Researcher: The target is the antitoxin component of a toxin-antitoxin system, an Xre domain protein from Eubacteriales.

Target sequence: MFAQTVKDIIEDNKNNGRVINQKDLAEILGMTKQSFSNKMQRDTFTVADVVKIADYLGMQLILKGENDYIIK

Starting antibody Fv, numbered sequentially along each chain: VH: EVQLVESGGGLVQPDGSLRLSCAVSGYSISGERPWNWIRQAPGKGLEWVASVHGTTIKDYNPSVKGRITISRDDSKNTFYLQMNSLRAEDTAVYYCARGATPSIYAPFDVWGQGTLVTVSS VL: DIQLTQSPSSLSASVGDRVTITCRASQSLSGNGRNWLNWYQQKPGKAPKLLIYAASTLQSGVPSRFSGSGSGTDFTLTISSLQPEDFATYYCQQSYPYPFTFGQGTKVEIK

In silico complex, binder last:
């Protein structure tokens, strides 16, 4: 699920010398650190949340099929 | 058209302080892009100094951490570099620059013309 | 800190020449499925101008004679047919990992 994907990305960036704080992701989503923590525990991110996190990480959210569609 | 204009440079004594400003026009600094300071010592290469992303996400070059603070004032569409305990090695042209995307990895797509800071020896 | 070493430090070339500049990183610049290496052009007395980002993506408004390639630790900026306005200093810059660092620059001069 997306919460685990966020954890994996944070760990990968840490291993490459870049610390990504959950506090900062909470700010990007316009919420408190506690609200972000709740979304991480319950995996309740909206598509809008995912797009903002992806933008911050320099990534894209894509529906892949015969044609690819970028979710903005 | 997006324009960035630095101000506040000049001659300063060692161990002194100076505040640089970057006035932004044609784009709101309250958006999702990061805002950056980069410096270039005379005849030398470029060195990243600091970035601000959002209201609280701030990153600093370790070489200046503890002496330098980046901040922004959304009501004036301006961001700042507060420089304390200045040393001769801080002599440089200071550029402000916009991050090209909302990413923390964003390159610098729009630059100011630079402001010279000279720390007397 | 990641060191970026450019080669050559300077070169002389004629209009129409193919110019190749390399940038070698002391550590991999791969992250989140991309290579975070950028290229800038700087003319005397002017601010740098972004040419290439994420190793190979051409910035809007930059002529197609500029291209970037590479991954991991080894990157190349190519100018396919040098023009009079291309005589400048070129810098690579990494935005992954912390702190951001620049190469020492490559000066391209008229022969």
């Amino acid at each position: 699920m997306f919460a685990q994907t966020v954890k994996d990305i944070i760990e990968d960036n840490k291993n490459n010398g870049r610390v990504i704080n959950q506090k900062d992701l909470a700010e990007i989503l316009g919420m408190t650190k506690q609200s972000f923590s709740n979304k991480m525990q319950r995996d309740t991110f909206t598509v809008a949340d995912v797009v903002k996190i992806a933008d911050y990480l320099g990534m894209q959210l894509i529906l892949k099929g015969e044609n690819d569609y970028i979710i903005k | 058209e997006v324009q960035l204009v630095e101000s506040g440079g000049g001659l300063v004594q060692p161990d002194g302080s100076l505040r640089l400003s970057c006035a932004v026009s044609g784009y709101s600094i309250s958006g999702e892009r990061p805002w950056n300071w980069i410096r270039q010592a005379p005849g030398k290469g470029l060195e990243w100094v600091a970035s601000v992303h959002g209201t609280t996400i701030k990153d600093y070059n370790p070489s200046v951490k503890g002496r330098i603070t980046i901040s922004r004032d959304d009501s004036k569409n301006t961001f700042y570099l507060q420089m304390n305990s200045l040393r001769a090695e801080d002599t440089a042209v200071y550029y402000c620059a916009r991050g090209a995307t909302p990413s923390i990895y964003a390159p610098f797509d729009v630059w100011g013309q630079g402001t010279l800071v000279t720390v007397s020896s | 800190d990641i060191q970026l070493t450019q080669s050559p430090s300077s070169l002389s070339a004629s209009v129409g020449d193919r110019v190749t500049i390399t940038c070698r990183a002391s550590q991999s610049l791969s992250g989140n499925g991309r290579n975070w290496l950028n290229w800038y052009q700087q003319k005397p007395g002017k601010a740098p101008k972004l040419l290439i980002y994420a190793a190979s993506t051409l910035q809007s408004g930059v002529p197609s004679r500029f291209s970037g390639s590479g991954s991991g630790t080894d990157f190349t900026l190519t100018i396919s047919s040098l023009q009079p306005e291309d005589f400048a200093t070129y810098y690579c810059q990494q935005s992954y990992p912390y702190p951001f660092t620049f190469g020492q620059g490559t000066k391209v001069e008229i022969k």

Modeller: The structures and binding changes all come from a model's predictions for each variant, not from measurements.

Researcher: The first step is heavy-chain S103Y. This CDR-H3 serine hydrogen-bonds to the backbone of target Y56 and G58. Does the change weaken or strengthen the predicted association?

Modeller: It weakens it. The variant cannot be placed reliably on the target. Serine holds its hydroxyl close to the main chain, and tyrosine is probably too long to make the same bonds.

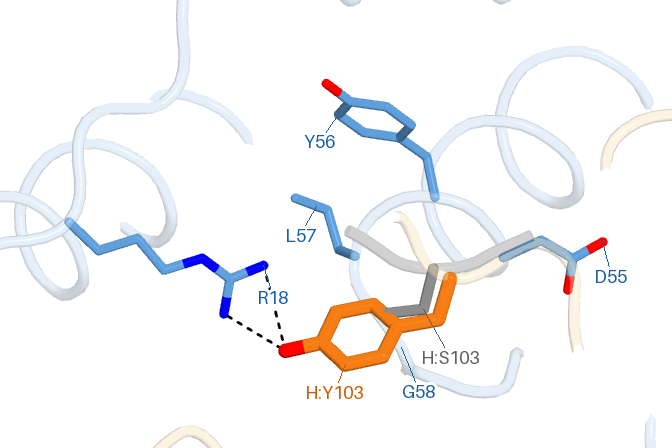
Heavy-chain S103Y near target Y56, L57 and G58, with the old side chain gray, the new one orange and target residues blue. Dashes in these pictures mark polar contacts in a single prediction; some don't hold up in repeat predictions, and the text doesn't count them.

Researcher: Next is heavy-chain S103L/light-chain R34M. Besides the serine's bonds, this involves a hydrogen bond from R34, in CDR-L1, to the backbone of target G58. Would you call the result a stronger or weaker binder?

Modeller: Much weaker in the prediction, with no dependable binding geometry. Neither new side chain can donate a hydrogen bond, which may explain it, though their effects can't be separated.

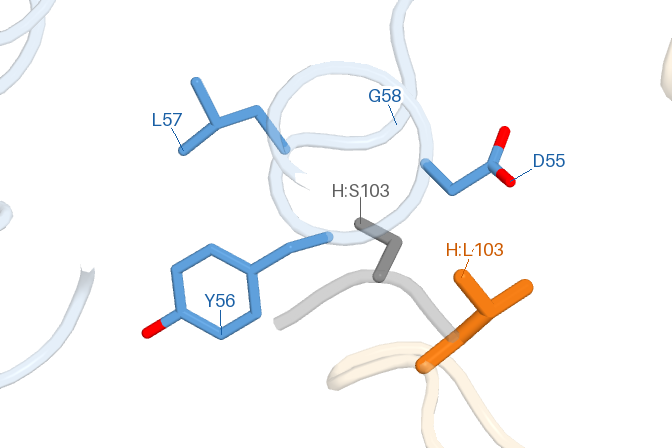
Heavy-chain S103L beside target D55, Y56, L57 and G58.

Researcher: Take heavy-chain I57L/light-chain N32S. I57, in CDR-H2, rests against target D24, E27, I28 and Y56. N32, in CDR-L1, hydrogen-bonds to target N13 and the L57 backbone and touches M59. Is this an improvement over the baseline?

Modeller: No, it's a large predicted setback, and the arrangement becomes uncertain. Leucine branches differently from isoleucine, and serine has less reach than asparagine, so either could spoil the fit.

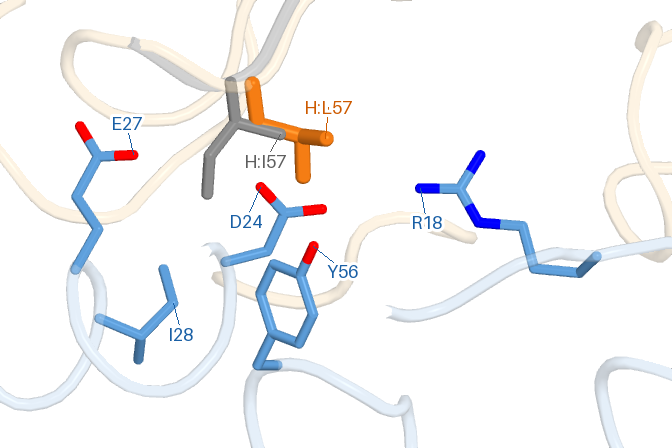
Heavy-chain I57L among target D24, E27, I28 and Y56.

Researcher: Suppose heavy-chain Y105H is introduced. This CDR-H3 tyrosine hydrogen-bonds to target N13 and lies against R18 and L57. What happens to binding?

Modeller: It is expected to weaken sharply, and no trustworthy pose emerges. Histidine's smaller, more polar ring is probably a poor partner for the nonpolar side chain of target L57.

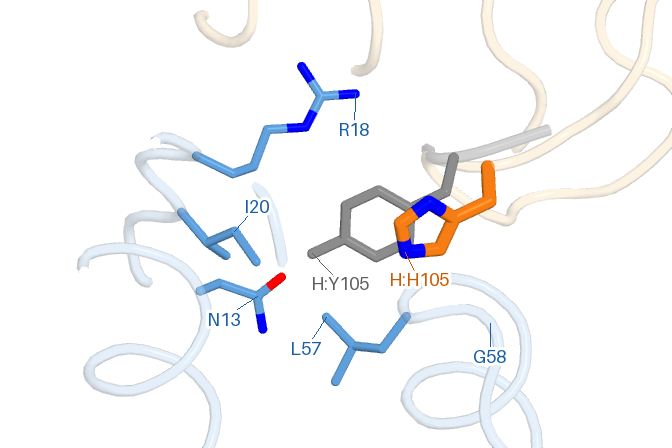
Heavy-chain Y105H with target N13, R18 and L57.

Researcher: Does light-chain N32D weaken or strengthen the association? That asparagine links target N13 to the L57 backbone and meets M59.

Modeller: It weakens the modelled association and leaves the placement in doubt. Aspartate has nearly the same shape, but adds a negative charge and cannot donate hydrogen bonds. That suggests the neutral amide matters here.

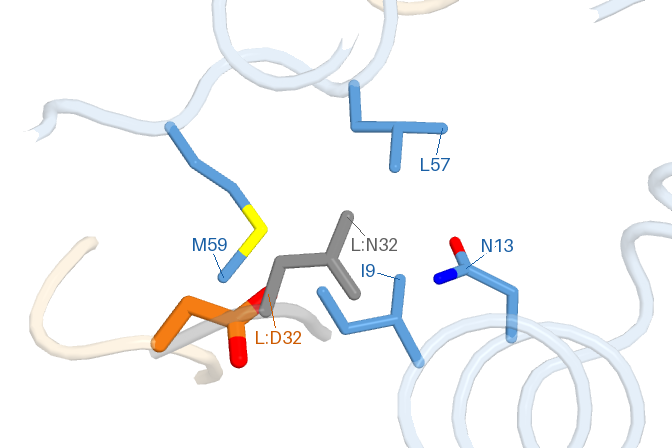
Light-chain N32D near target N13, L57 and M59.

Researcher: Consider heavy-chain I57F/light-chain Y98L. I57 sits among target D24, E27, I28 and Y56, while Y98, in CDR-L3, leans on target R18. Stronger or weaker?

Modeller: Far weaker, as computed, with no convincing pose. Phenylalanine may crowd the isoleucine's site, and leucine gives up a flat ring that suits arginine. Either or both could be responsible.

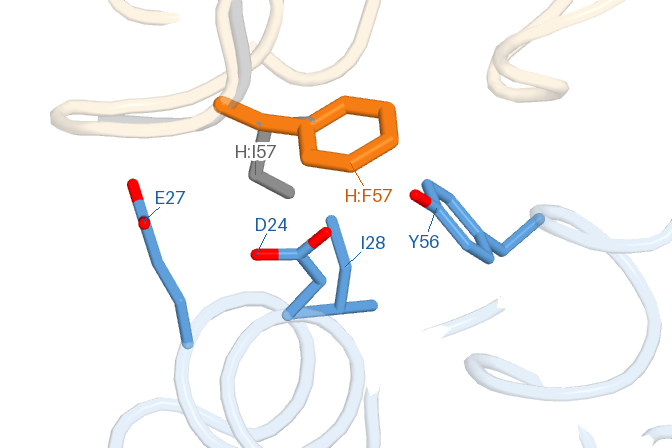
Heavy-chain I57F, laid onto the baseline's pose, with target D24, E27, I28 and Y56.

Researcher: Heavy-chain T56, in CDR-H2, touches target E27 and hydrogen-bonds to it through both side chain and backbone. Is T56Y an improvement?

Modeller: No, it's predicted to be on par, so the baseline stays. The tyrosine keeps the backbone bond and the packing but loses the side-chain bond. Hydrogen bonds also disappear from heavy-chain T55 to target E27, heavy-chain S103 to target G58, and light-chain Y96 to target N16. The threonine hydroxyl seems dispensable.

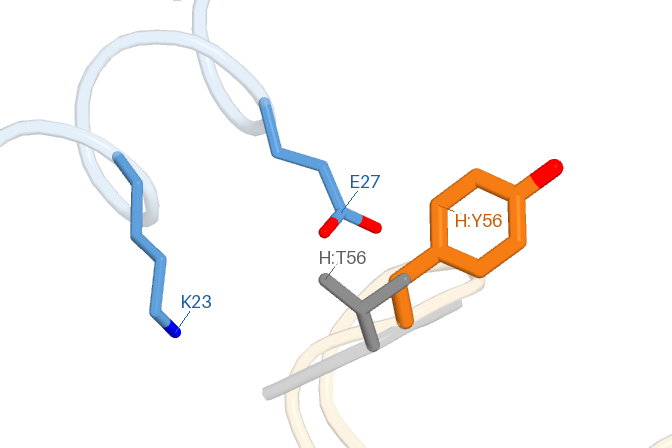
Heavy-chain T56Y beside target K23 and E27.

Researcher: Light-chain W36, in CDR-L1, lies against target G58. What happens with W36S?

Modeller: Probably little change in predicted binding, and it isn't kept. The serine makes no lasting contact with the target, and light-chain N32 loses touch with target M59. Heavy-chain E32 also no longer sits near the like-charged target D55, which might offset those losses.

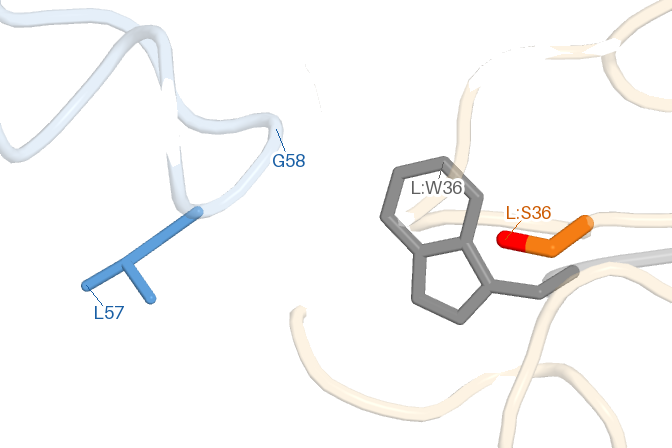
Light-chain W36S near target L57 and G58.

Researcher: Now heavy-chain T56N/light-chain Y96H. T56 bonds to target E27, and Y96, in CDR-L3, hydrogen-bonds to target N13 and N16 while resting on N16. Does this weaken or strengthen the association?

Modeller: It weakens it in the model, which finds no reliable arrangement. Histidine may be too short to reach both asparagines. Heavy-chain position 56 has tolerated tyrosine, which casts suspicion on the light-chain change without isolating it.

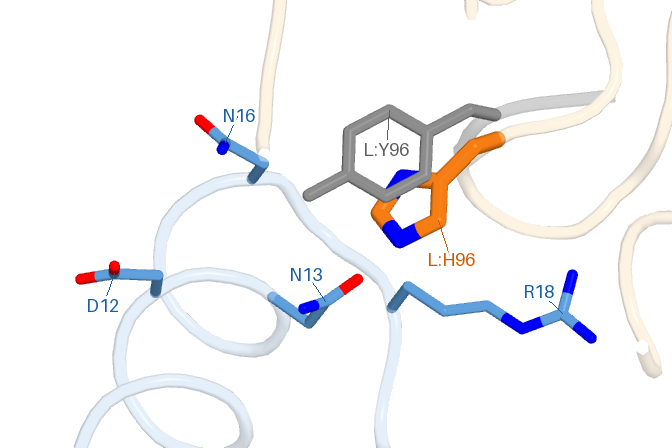
Light-chain Y96H, laid onto the baseline's pose, with target N13, N16 and R18.

Researcher: Light-chain R34L on its own replaces the arginine that bonds to the backbone of target G58. Stronger or weaker?

Modeller: Neither; predicted binding is comparable, and the baseline stands. Leucine only grazes target G58, so the arginine's bond appears to add little. That points toward heavy-chain S103L as the trouble in the earlier pair, although methionine and leucine needn't behave alike.

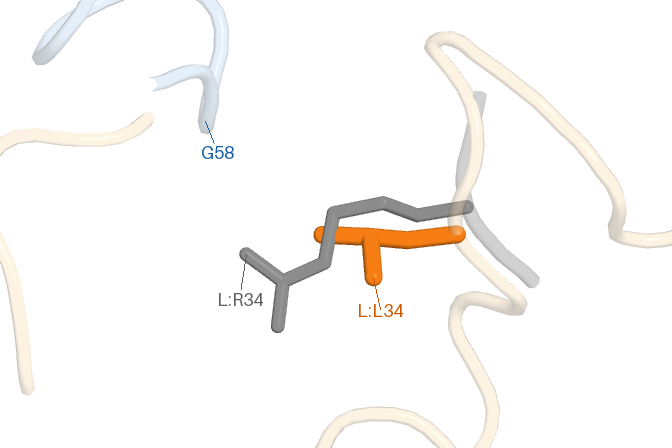
Light-chain R34L next to target G58.

Researcher: Next is heavy-chain T56K/Y105F. T56 bonds to target E27, and Y105 bonds to target N13 while contacting R18 and L57. Is this an improvement over the baseline?

Modeller: Yes, a large predicted improvement, and it becomes the baseline. The lysine lies against target E27 without the threonine's hydrogen bonds. The phenylalanine keeps the contacts with target R18 and L57 and gives up the bond to N13. Light-chain Y96 gains contact with target R18 but loses its bond to N16, and heavy-chain S103 loses its bond to target G58.

Lysine's charge may complement the glutamate, though no salt bridge appears, and a fully nonpolar ring may suit the leucine. Since the changes come together, neither can take the credit alone.

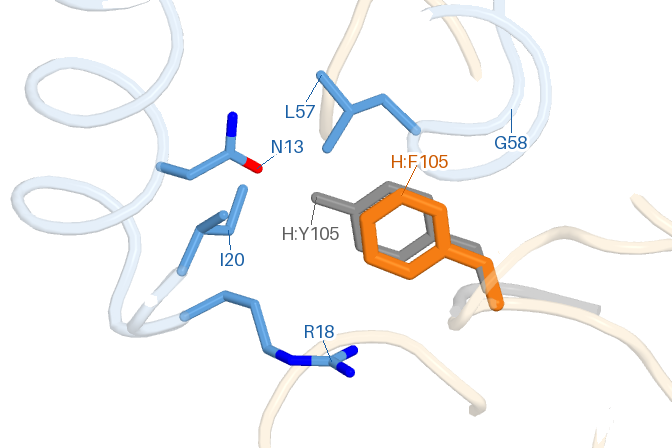
Heavy-chain Y105F with target N13, R18 and L57.

Researcher: Suppose light-chain W36T is introduced into this baseline, replacing the tryptophan that covers target G58. What happens?

Modeller: Binding is expected to fall steeply. Threonine has no steady hold on the target. Heavy-chain S103 loses its bond to the target Y56 backbone, and light-chain N32 loses both its bond to the target L57 backbone and its contact with M59.

Serine was tolerated here, so losing the ring isn't the whole explanation. The new baseline may depend more on the tryptophan, or threonine's branching may disturb the loop.

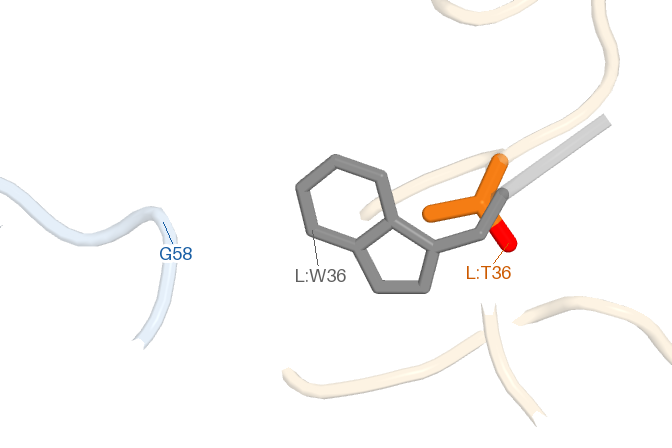
Light-chain W36T next to target G58.

Researcher: Light-chain P97, in CDR-L3, only brushes target G17 and R18 in this baseline. Does P97Y weaken or strengthen the association?

Modeller: It strengthens the predicted association and is carried forward. The tyrosine lies against target G17 and R18 and hydrogen-bonds to the N16 backbone. Light-chain S30 and Y96 gain bonds to target N16, and heavy-chain S103 regains its bond to target G58. Some packing is lost: heavy-chain I104 and F105 leave target R18, and light-chain Y96 no longer rests on target N13. The broad ring probably covers loop surface that proline hardly reaches.

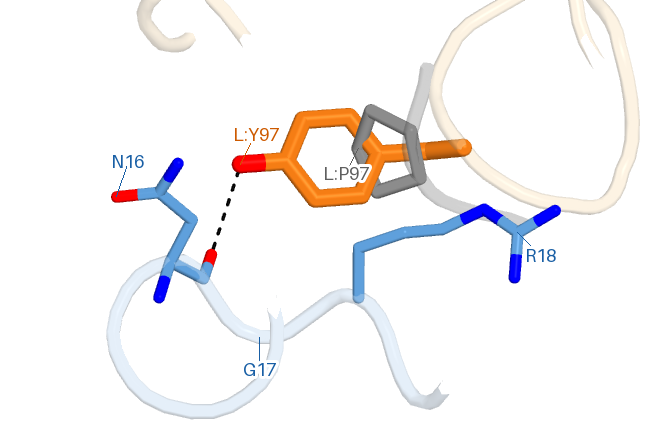
Light-chain P97Y against target N16, G17 and R18.

Researcher: What about heavy-chain S103D/light-chain G31Q? S103 bonds to the backbone of target Y56 and G58, and G31, in CDR-L1, makes only glancing contact with target N13 and N16. Stronger or weaker?

Modeller: Much weaker by prediction, with no well-defined placement. Aspartate cannot donate a hydrogen bond to a backbone carbonyl, and glutamine adds bulk where there was no side chain. Both are plausible causes.

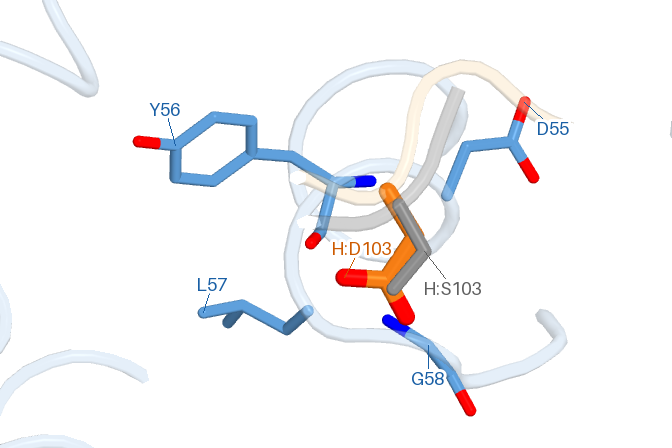
Heavy-chain S103D, laid onto the baseline's pose, with target D55, Y56, L57 and G58.

Researcher: Take heavy-chain I104V/light-chain N32Y. I104, in CDR-H3, contacts target I20 and Y56 and shares a backbone hydrogen bond with Y56. N32 engages target N13, L57 and M59. Is this an improvement?

Modeller: No, the model shows a major setback and cannot settle on a pose. Valine may leave a gap in the nonpolar packing, while tyrosine may be too large for the asparagine's site. This step can't distinguish the two.

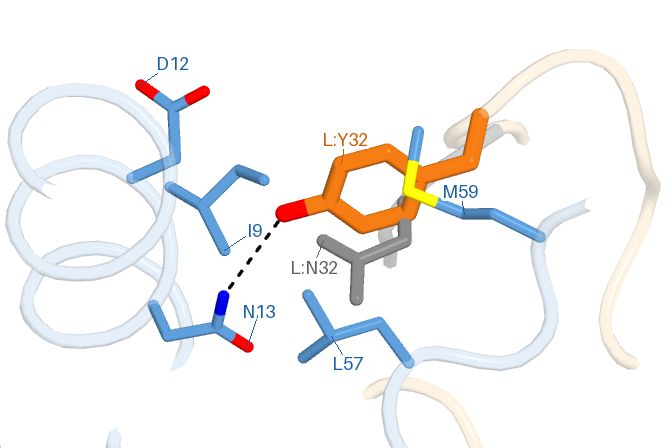
Light-chain N32Y among target I9, N13, L57 and M59.

Researcher: Suppose heavy-chain S103G/F105M is introduced. The serine bonds to the backbone of target Y56 and G58, and the phenylalanine rests on target L57. What happens?

Modeller: Predicted binding drops heavily, and the geometry is unreliable. Glycine removes the hydroxyl and methionine swaps a rigid ring for a flexible chain, so both may loosen CDR-H3.

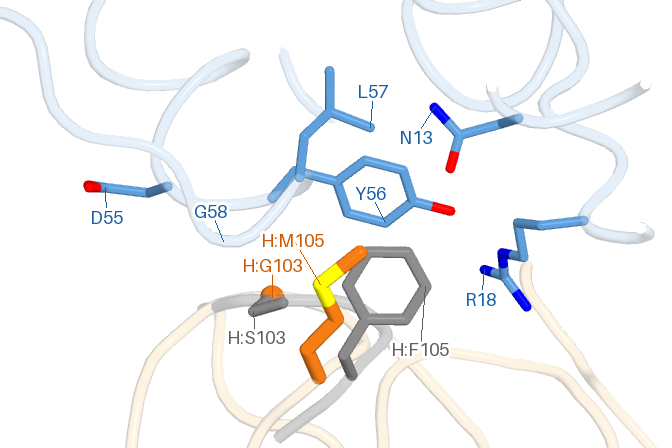
Heavy-chain S103G/F105M with target N13, R18, Y56, L57 and G58.

Researcher: Light-chain Y97 covers target G17 and R18 and bonds to the N16 backbone. Does Y97N weaken or strengthen the association?

Modeller: It greatly weakens the computed association. Asparagine bonds to the target G17 backbone instead and still touches R18, and heavy-chain F105 regains contact with target R18. But light-chain S30 loses its bond to target N16, and heavy-chain S103 loses its bonds to target Y56 and G58. With proline also predicted to trail tyrosine, the ring's size and reach seem to matter.

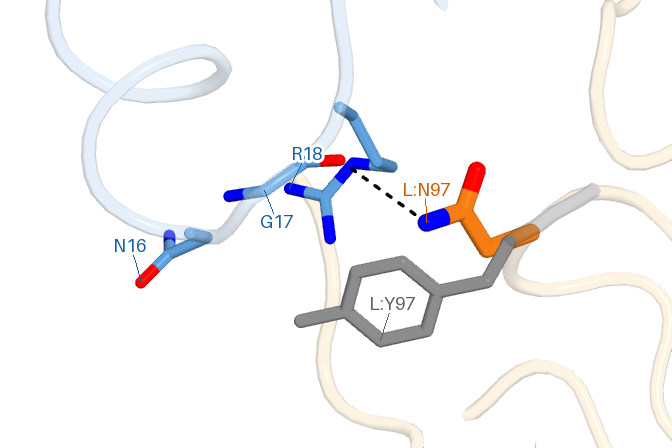
Light-chain Y97N beside target N16, G17 and R18.

Researcher: Which design comes out best overall?

Modeller: The one carrying heavy-chain T56K/Y105F and light-chain P97Y. It is predicted to bind far better than the start, and its interface is modelled with confidence.

Final sequence: VH: EVQLVESGGGLVQPDGSLRLSCAVSGYSISGERPWNWIRQAPGKGLEWVASVHGTKIKDYNPSVKGRITISRDDSKNTFYLQMNSLRAEDTAVYYCARGATPSIFAPFDVWGQGTLVTVSS VL: DIQLTQSPSSLSASVGDRVTITCRASQSLSGNGRNWLNWYQQKPGKAPKLLIYAASTLQSGVPSRFSGSGSGTDFTLTISSLQPEDFATYYCQQSYYYPFTFGQGTKVEIK

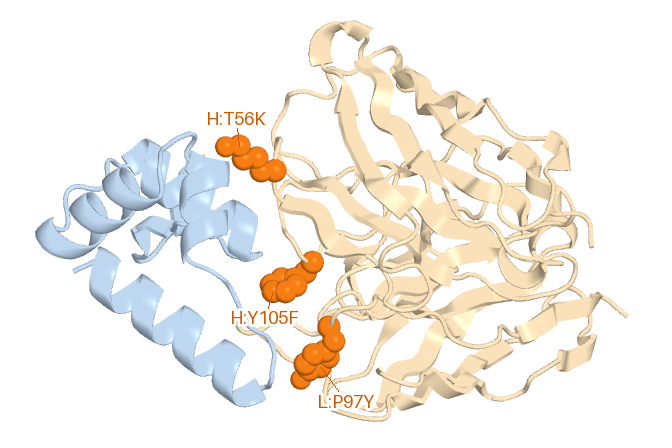
The whole final complex, with the target pale blue, the binder pale orange and side chains that differ from the start as orange spheres.

Researcher: So what does this target want from a binder?

Modeller: Along target Y56 to M59, the predictions favor compact, neutral hydrogen-bond donors, namely serine at heavy-chain 103 and asparagine at light-chain 32. Beside them they favor nonpolar packing, with heavy-chain I104 against target I20 and Y56, and heavy-chain F105 against target L57.

Across target N13 to R18, they favor the tyrosines at light-chain 96 to 98, with the clearest evidence at 97. Around target E27, heavy-chain I57 supplies packing and T55 supplies hydrogen bonds, while position 56 is more permissive and carries lysine in the best design. Support for heavy-chain I57 and I104 and light-chain Y96 and Y98 comes only from their contacts and from paired changes.

The predictions argue against bulk at heavy-chain 103, histidine at heavy-chain 105, aspartate at light-chain 32 and a short side chain at light-chain 97. Light-chain R34 looks replaceable, at least by leucine in the starting design, whereas light-chain W36 is safer kept.